The target is subunit IIA of a bacterial PTS sugar transporter, part of a system that couples sugar uptake to phosphoryl transfer.

Target sequence: MMKLADYLKKENIYISDSSKDTSHFYGDFSQFLKEKDIINDVRKVKRLFVKRESVQSTGIGKGVATPHIFSDEFADFFLAMAVVRKGLDFKAPDGLSVHVIFLIMSADRDIGLHLKTLAHIARLTNSGDIVSSLKGTGDAAAVYDLILEKEKAILN

Starting binder, a 65-residue minibinder: SEMEELFEKLGKLAVMLFKMAYAELKDRYEAKGGSEEELEKAAKEVLKEVIEMYKKVFEEFKKDQ

Backbone model:
């Protein structure tokens, strides 16, 4: 079974109070990745996320979104997370603001790993309580610990 | 139920992933001047992969019940 804990690192958890819209969020997030030397080309990565969002909203309901892209900017499969404490309009199907964002990035089109990751995120967030627990959190370590706790409860 | 909602969401995620993969594939074929027939053939292969993976994930979730 795929585990988020094997891919998510606490240093790759981005916390923000708000963003004007998804385009601005993707710009800020791409800059976050650049500052960590994960990517080189901020504008390219921002453009890929914005383009992905234009194909179909990545909001999956209950305050969660799952943006996913392919780019040679990434060495391998890369999972990151963002918390937008005041919420962000992803045009989610349930009409709710998104507070918790799982960002899935990889060097190559690996349909299997992407779908497994998306499915596991949906399982993790299906109860809806994860957003309630996370949206007031300003500490990446606390976010990371809560994700591990929720995943452990599901897998066991 | 929670499980019915999760299975429905899994189907929607599979469709969402296929749409993204198709859009990327279309951009790649247009950039190199590929024919519409070549794109259609490649898209069918991606769709088969998505369907296969959807079935595997669905069965994994059923076993966890």
């Amino acid at each position: 079974m795929m585990k988020l804990a094997d891919y998510l690192k606490k240093e790759n958890i981005y916390i923000s109070d708000s963003s004007k819209d998804t385009s601005h969020f993707y710009g800020d997030f791409s800059q976050f990745l650049k500052e960590k030397d994960i990517i080189n080309d901020v504008r390219k990565v921002k453009r890929l996320f914005v383009k992905r969002e234009s194909v179909q909203s990545t909001g999956i309901g209950k305050g969660v979104a799952t943006p996913h892209i392919f780019s040679d900017e990434f060495a391998d499969f890369f999972l990151a997370m963002a918390v937008v404490r005041k919420g962000l309009d992803f045009k989610a199907p349930d009409g709710l603001s998104v507070h918790v964002i799982f960002l899935i990035m990889s060097a190559d089109r690996d349909i299997g790993l992407h779908l497994k990751t998306l499915a596991h995120i949906a399982r993790l967030t299906n109860s809806g309580d994860i957003v309630s627990s996370l949206k007031g959190t300003g500490d990446a370590a606390a976010v990371y610990d809560l994700i591990l706790e929720k995943e452990k409860a599901i897998l066991n | 139920s929670e499980m019915e909602e999760l299975f429905e969401k899994l189907g929607k995620l599979a469709v969402m992933l296929f749409k993204m993969a198709y859009a990327e594939l279309k951009d790649r074929y247009e950039a190199k001047g590929g024919s519409e027939e070549e794109l259609e053939k490649a898209a069918k292969e991606v769709l088969k992969e998505v369907i296969e993976m959807y079935k595997k994930v669905f069965e994994e979730f059923k076993k966890d019940q």

The site spans the target's helical stretch from Ile111 to Asn126, strand residues His68 and Phe70, and nearby residues including Lys51, Arg52, Gln56 and Arg109. Two binder helices lie against it. All structures here are predicted, and every verdict on binding comes from scoring those models, not from measurement.

Problem: Binder Leu17, in the first helix, rests against target Ile111, His114 and Leu115. What does L17Y do?

Solution: Predicted affinity is much lower. Tyrosine keeps those partners and adds target Leu118, but contacts elsewhere disappear, including binder Glu5's salt bridge to target Lys62. The larger ring may unsettle the fit.

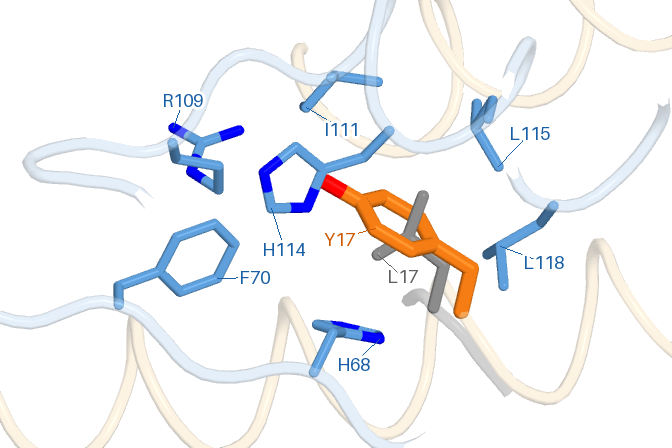
L17Y near target Ile111, His114 and Leu115, with the old side chain gray, the new one orange and target residues blue. These views use one predicted model apiece and draw its polar contacts as dashes; a bond that most other predictions lack is treated as absent in the text.

Problem: Binder Glu24 forms a salt bridge with target Arg109. How does E24D fare?

Solution: It is superior by the score and becomes the working design. Aspartate keeps the bridge and, along with binder Ala21, meets target Phe70. Binder Arg28 gains a hydrogen bond to target Ala107's backbone, though the Glu5 bridge goes. The shorter acid probably lets the helix sit closer.

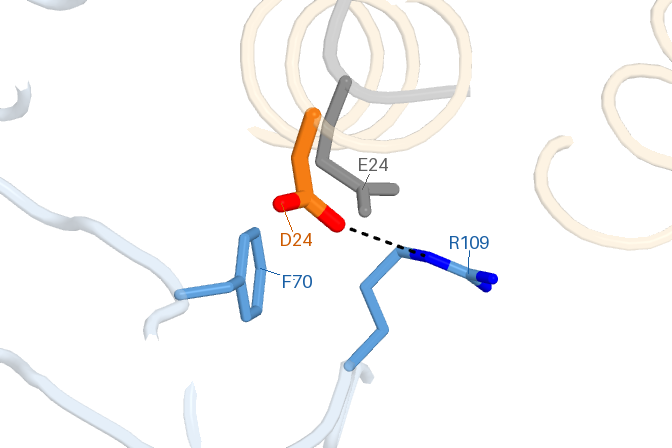
E24D with target Phe70 and Arg109.

Problem: Binder Leu17 now also touches target Leu118, while Leu39, in the second helix, has no stable target contact. What follows from L17Y with L39F?

Solution: This candidate is far inferior by the score. Tyr17 adds target Phe70, and Phe39 stays out of the interface. Given its earlier result, the tyrosine is the likelier cause.

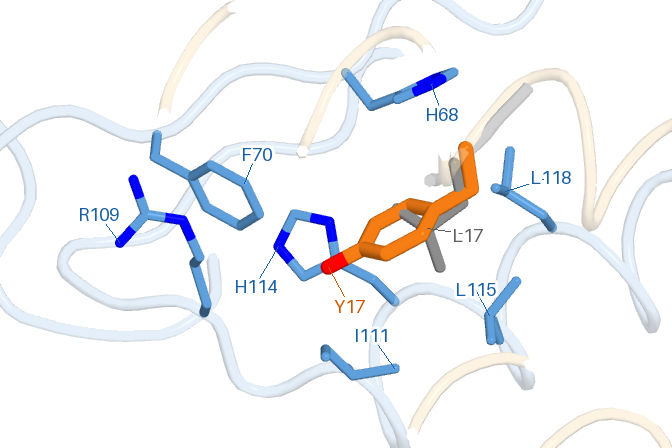
L17Y among target Phe70, Ile111, His114, Leu115 and Leu118.

Problem: Binder Leu10 lies against target Ala119, and Leu25 grazes target Arg109. What about L10M plus L25F?

Solution: Predicted affinity is far lower, and the binder cannot be placed reliably. Either replacement might disturb the helix's packing, but there are no dependable contacts to judge by.

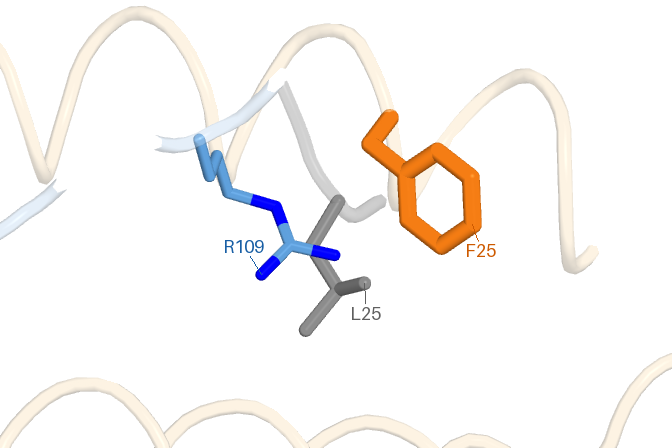
L25F near target Arg109, overlaid on the working design's pose.

Problem: In the second helix, binder Phe61 contacts target Ala119 and Arg123, and Asp64 pairs with that arginine. How do F61I and D64A compare?

Solution: Predicted affinity is essentially unchanged, and the working design stays. Ile61 retains only Arg123, while Ala64 gives up the salt bridge and just brushes target Met1. This end of the binder seems to tolerate smaller side chains.

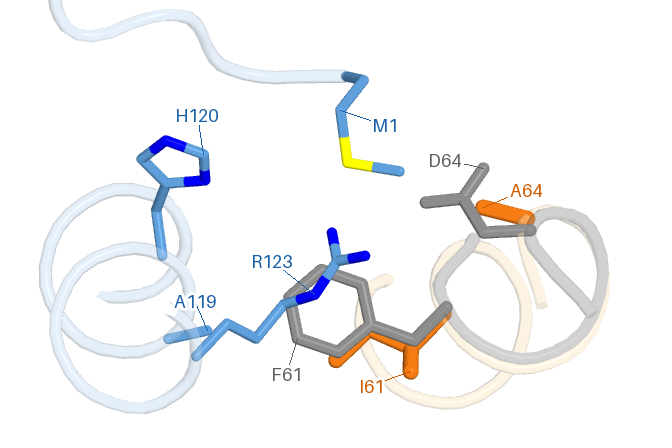
F61I and D64A with target Met1, Ala119 and Arg123.

Problem: Binder Glu5 currently lacks a consistent partner, and Leu13 sits against target Leu118. What comes of E5D with L13Y?

Solution: The pair is far inferior by the score. Asp5 finds no partner either. Tyr13 adds target Ile60, but the Phe70 and Ala107 contacts gained with E24D vanish. The ring may displace the helix, though neither mutation is tested alone.

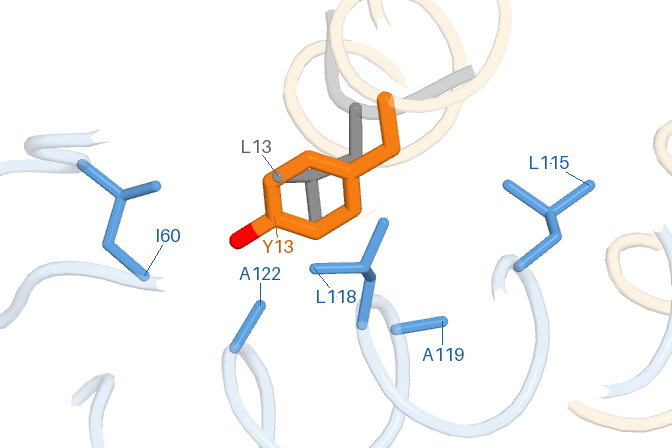
L13Y with target Ile60 and Leu118.

Problem: Binder Glu49 touches target Ile111, and Phe61 touches target Ala119 and Arg123. What happens with E49Q and F61Y?

Solution: Predicted affinity is lower. Both keep their partners, and Tyr61 hydrogen-bonds to Ala119's backbone. However, binder Lys9 loses target Ala122 and binder Arg28 loses its backbone bond, suggesting a shift that the new bond does not offset.

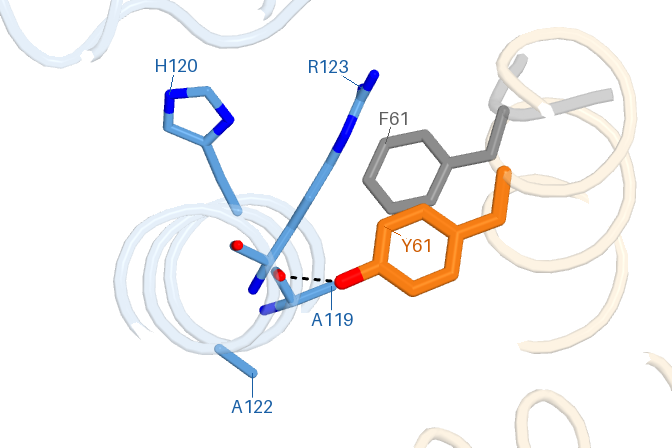
F61Y with target Ala119 and Arg123.

Problem: Binder Leu6 has no persistent target contact in the working design, and Asp27 bridges to target Lys51. What is the effect of L6D with D27Y?

Solution: The candidate has much lower predicted affinity. Asp6 gains no partner, and Tyr27 lies against Lys51 without pairing its charge. The lost bridge could be responsible, as could replacing a helix-favoring leucine with aspartate.

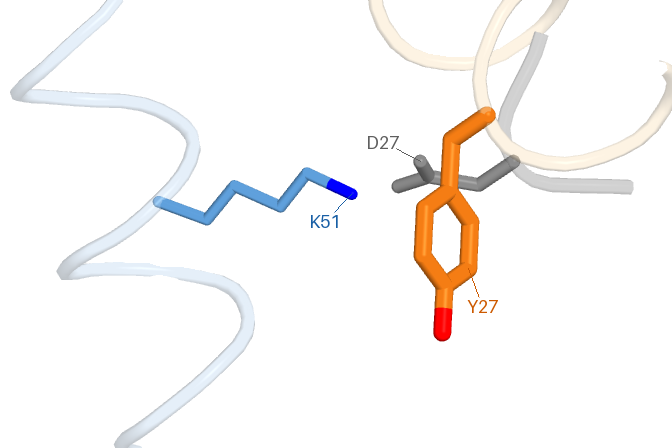
D27Y with target Lys51.

Problem: Binder Leu6, though without a firm contact, is near target Ala122 and Arg123. How does L6Y alone perform?

Solution: By the score it is far inferior, and no trustworthy bound arrangement emerges. There may be too little room for a ring, so a position with few contacts is not necessarily free to change.

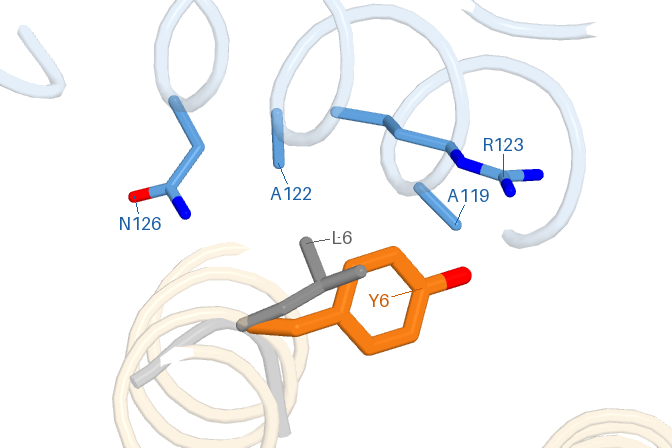
L6Y near target Ala122 and Arg123, overlaid on the working design's pose.

Problem: Binder Leu17 contacts target Ile111, His114, Leu115 and Leu118. What does L17Y alone do alongside Asp24?

Solution: Predicted affinity comes out lower. Tyrosine adds target Phe70 and a hydrogen bond to target Arg109's backbone, while binder Met53 loses target Lys116. Extra contacts apparently cannot make up for a poorer fit.

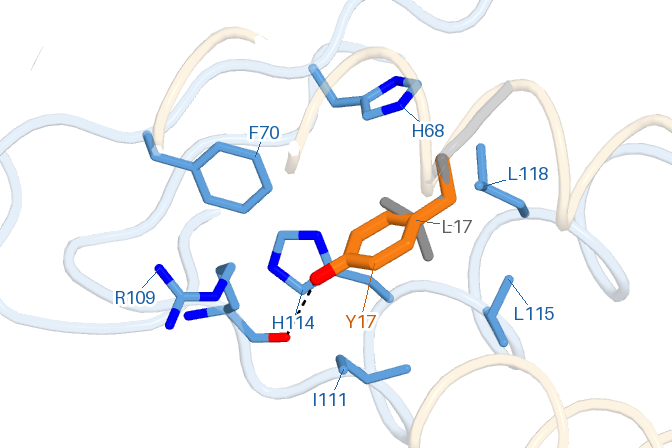
L17Y with target Phe70, Arg109, Ile111 and Leu115.

Problem: In the first helix, binder Lys9 touches target Ala122, and Lys19 hydrogen-bonds to target Gln56. What do K9L and K19R bring?

Solution: Predicted affinity is higher, and both mutations join the working design. Leu9 spans target Ile60 and Ala122, nonpolar neighbors that plausibly suit it better than lysine. Arg19 keeps Gln56 and also bonds to target Val55's backbone, as its branched tip can donate several hydrogen bonds. Binder Glu5 regains target Lys62. Neither mutation can be credited separately.

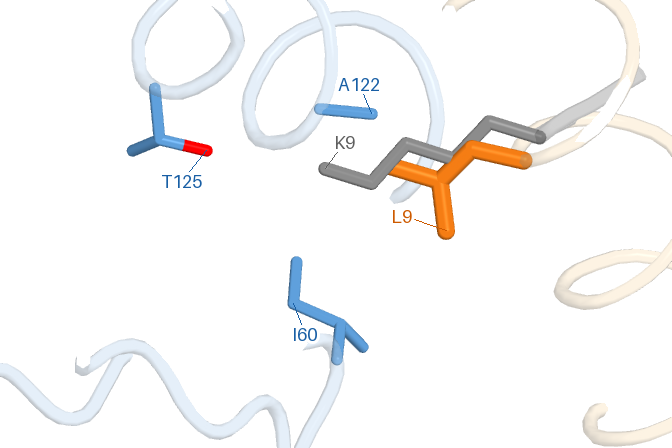
K9L with target Ile60 and Ala122.

Problem: Binder Glu49 rests on target Ile111, and Asp64 pairs with target Arg123. Where do E49D and D64L lead?

Solution: The result is far inferior by the score. Both keep their neighbors, but Leu64 cannot form the salt bridge. Since the earlier candidate with Ala64 tolerated that loss, the bridge alone is an unconvincing explanation.

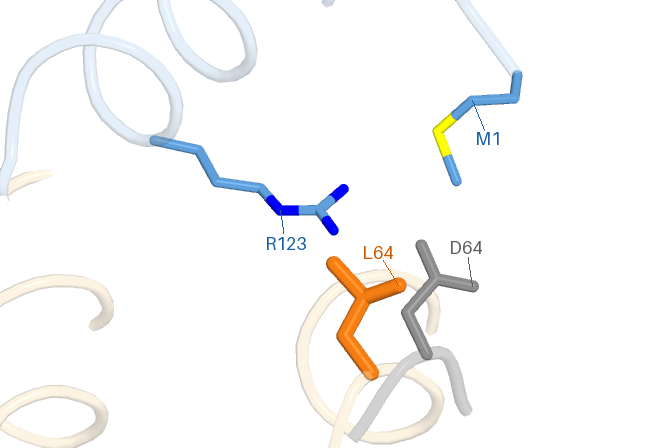
D64L with target Met1 and Arg123.

Problem: Binder Leu13 touches target Leu118, and Phe61 now meets target Ala119, His120 and Arg123. How do L13I and F61Y fare together?

Solution: Predicted affinity is much lower. Ile13 keeps Leu118, and Tyr61 bonds to the backbones of Ala119 and His120. Binder Met20 moves from target Val55 and Gln56 to Phe70, hinting that the first helix has shifted.

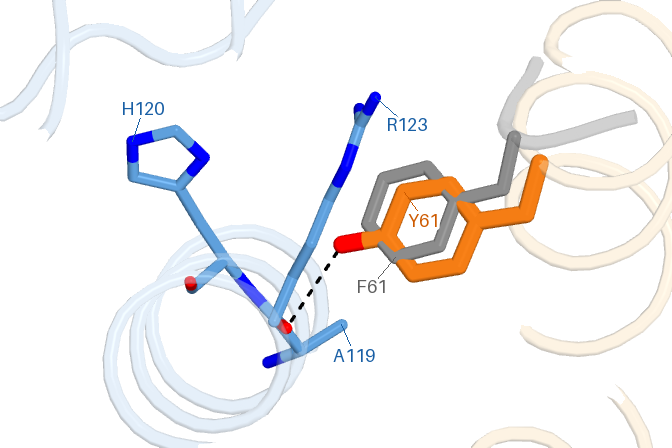
F61Y with target Ala119, His120 and Arg123.

Problem: Binder Leu17 still contacts target Ile111, His114, Leu115 and Leu118. What does L17Y do with Leu9 and Arg19 present?

Solution: It is inferior by the score. Tyrosine reaches target Phe70, but binder Glu5, Met20 and Leu25 each lose a partner, consistent with a disturbance along the helix.

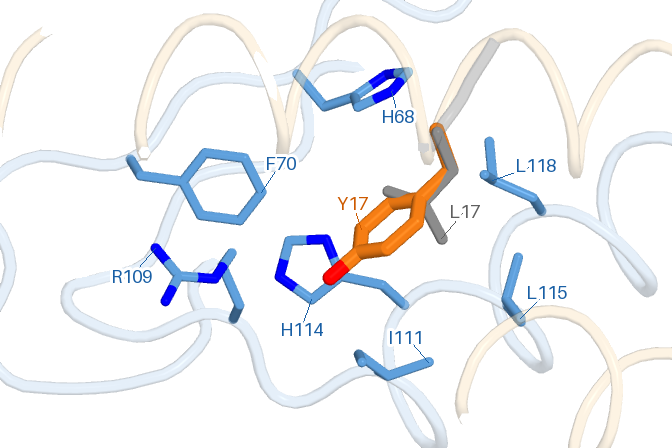
L17Y with target Phe70, Ile111, His114 and Leu118.

Problem: Binder Leu13 lies against target Leu118. What does L13I do by itself?

Solution: Predicted affinity is far lower, so this mutation suffices for a large loss without F61Y. Leu118 remains in contact, but binder Met20 shifts as before and Ala23 loses target Arg52. Isoleucine branches nearer the backbone, so shape probably matters here even at equal size.

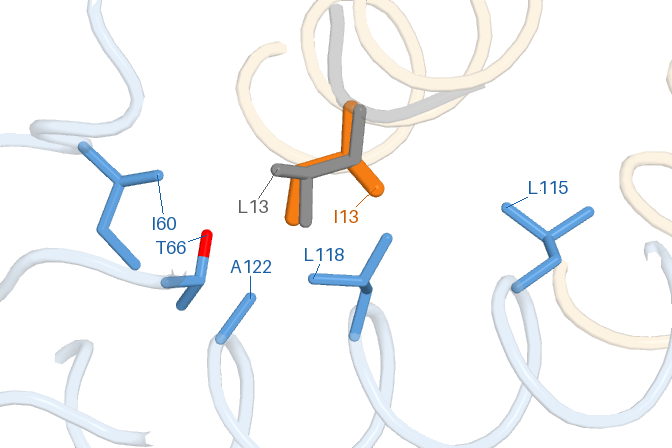
L13I with target Ile60, Leu115 and Leu118.

Problem: Binder Leu17 sits by target Ile111 and Leu115, and Phe61 by target Ala119, His120 and Arg123. What if L17Y and F61Y are combined?

Solution: The combination is inferior by the score. The tyrosines bond to the backbones of target Arg109 and Ala119, respectively, while binder Glu5, Met20 and Val46 lose contacts. The outcome resembles L17Y alone, suggesting no rescue by Tyr61.

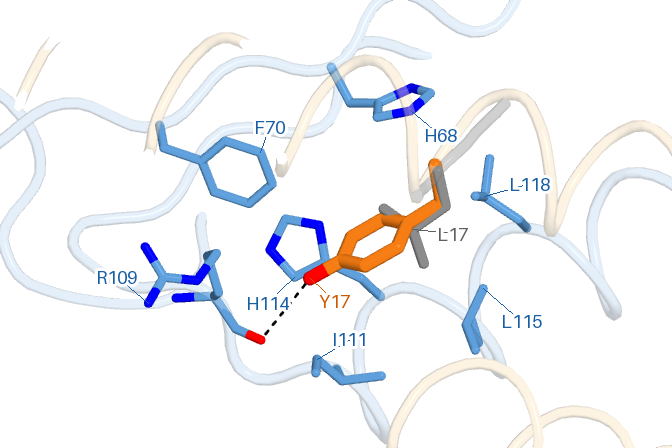
L17Y with target Arg109, Ile111 and Leu115.

Problem: Binder Leu17 has its same four target partners, while Lys56, in the second helix, has no lasting one. What results from L17Y with K56E?

Solution: Much lower predicted affinity results. Tyr17 again adds target Phe70, and Glu56 stays unengaged. The charge reversal may add to the tyrosine's cost, but the contacts do not show how.

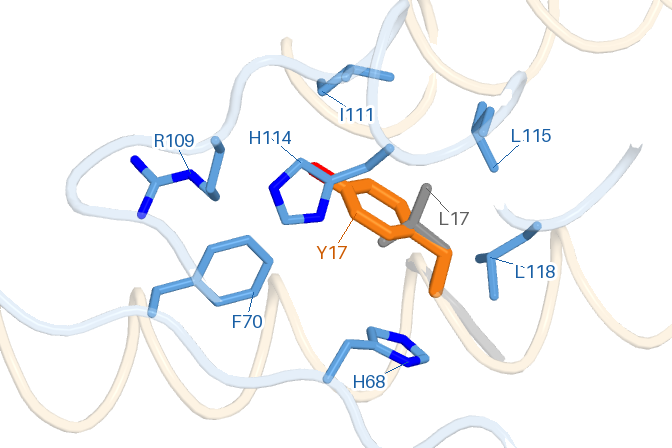
L17Y with target Phe70, His114 and Leu115.

Problem: Binder Glu5 forms a salt bridge with target Lys62. What does E5Q do?

Solution: Predicted affinity is lower. Neutral glutamine loses the bridge and only skims target Asn126, suggesting that the charge helps hold this end of the helix.

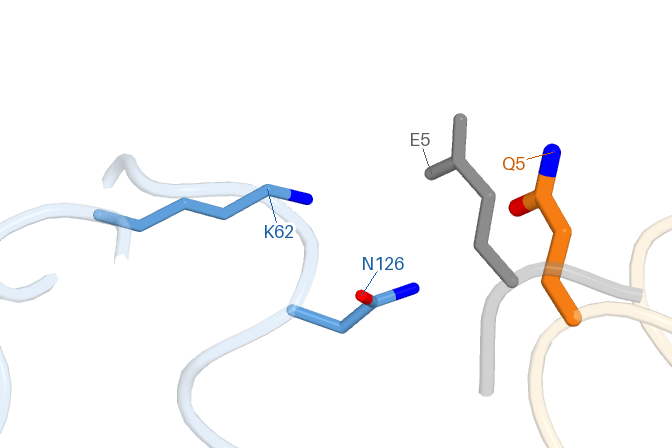
E5Q with target Lys62 and Asn126.

The best design carries E24D, K9L and K19R. It is far superior to the start by the score, and its interface is predicted with confidence.

Final sequence: SEMEELFELLGKLAVMLFRMAYADLKDRYEAKGGSEEELEKAAKEVLKEVIEMYKKVFEEFKKDQ

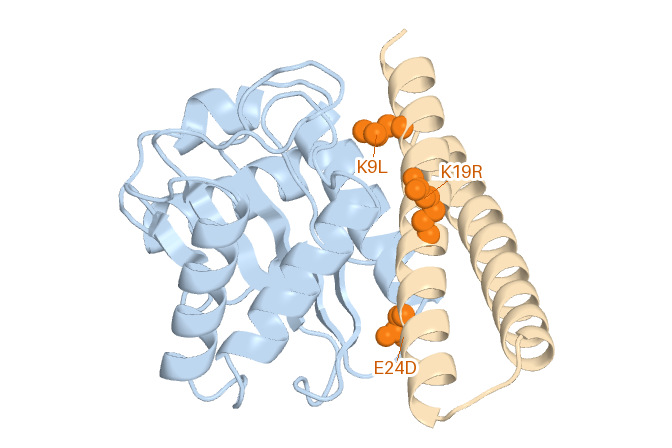
The final complex, with the target pale blue, the binder pale orange and the changed side chains as orange spheres.

The predictions favor a closely fitting nonpolar core. Binder Leu13 and Leu17 cover the patch around target Ile111, Leu115 and Leu118, supported by Leu6, Leu10, Met16 and Met20, and by Val50, Met53 and Val57 from the second helix. Around this core, they favor the pairing of Leu9, against target Ile60 and Ala122, with Arg19, bonding to target Val55 and Gln56. Acids face the target's positive charges: binder Glu5 at Lys62, the short Asp24 at Arg52 and Arg109, and Asp27 at Lys51 and Arg52.

The models disfavor tyrosine at binder positions 6 and 17, isoleucine at 13 and glutamine at 5. Tyrosine at 13 or 61 appears only in losing pairs, whereas isoleucine at 61 with alanine at 64 is tolerated. Above all, the predictions argue against enlarging a core side chain for extra contacts at the expense of the fit along the helix.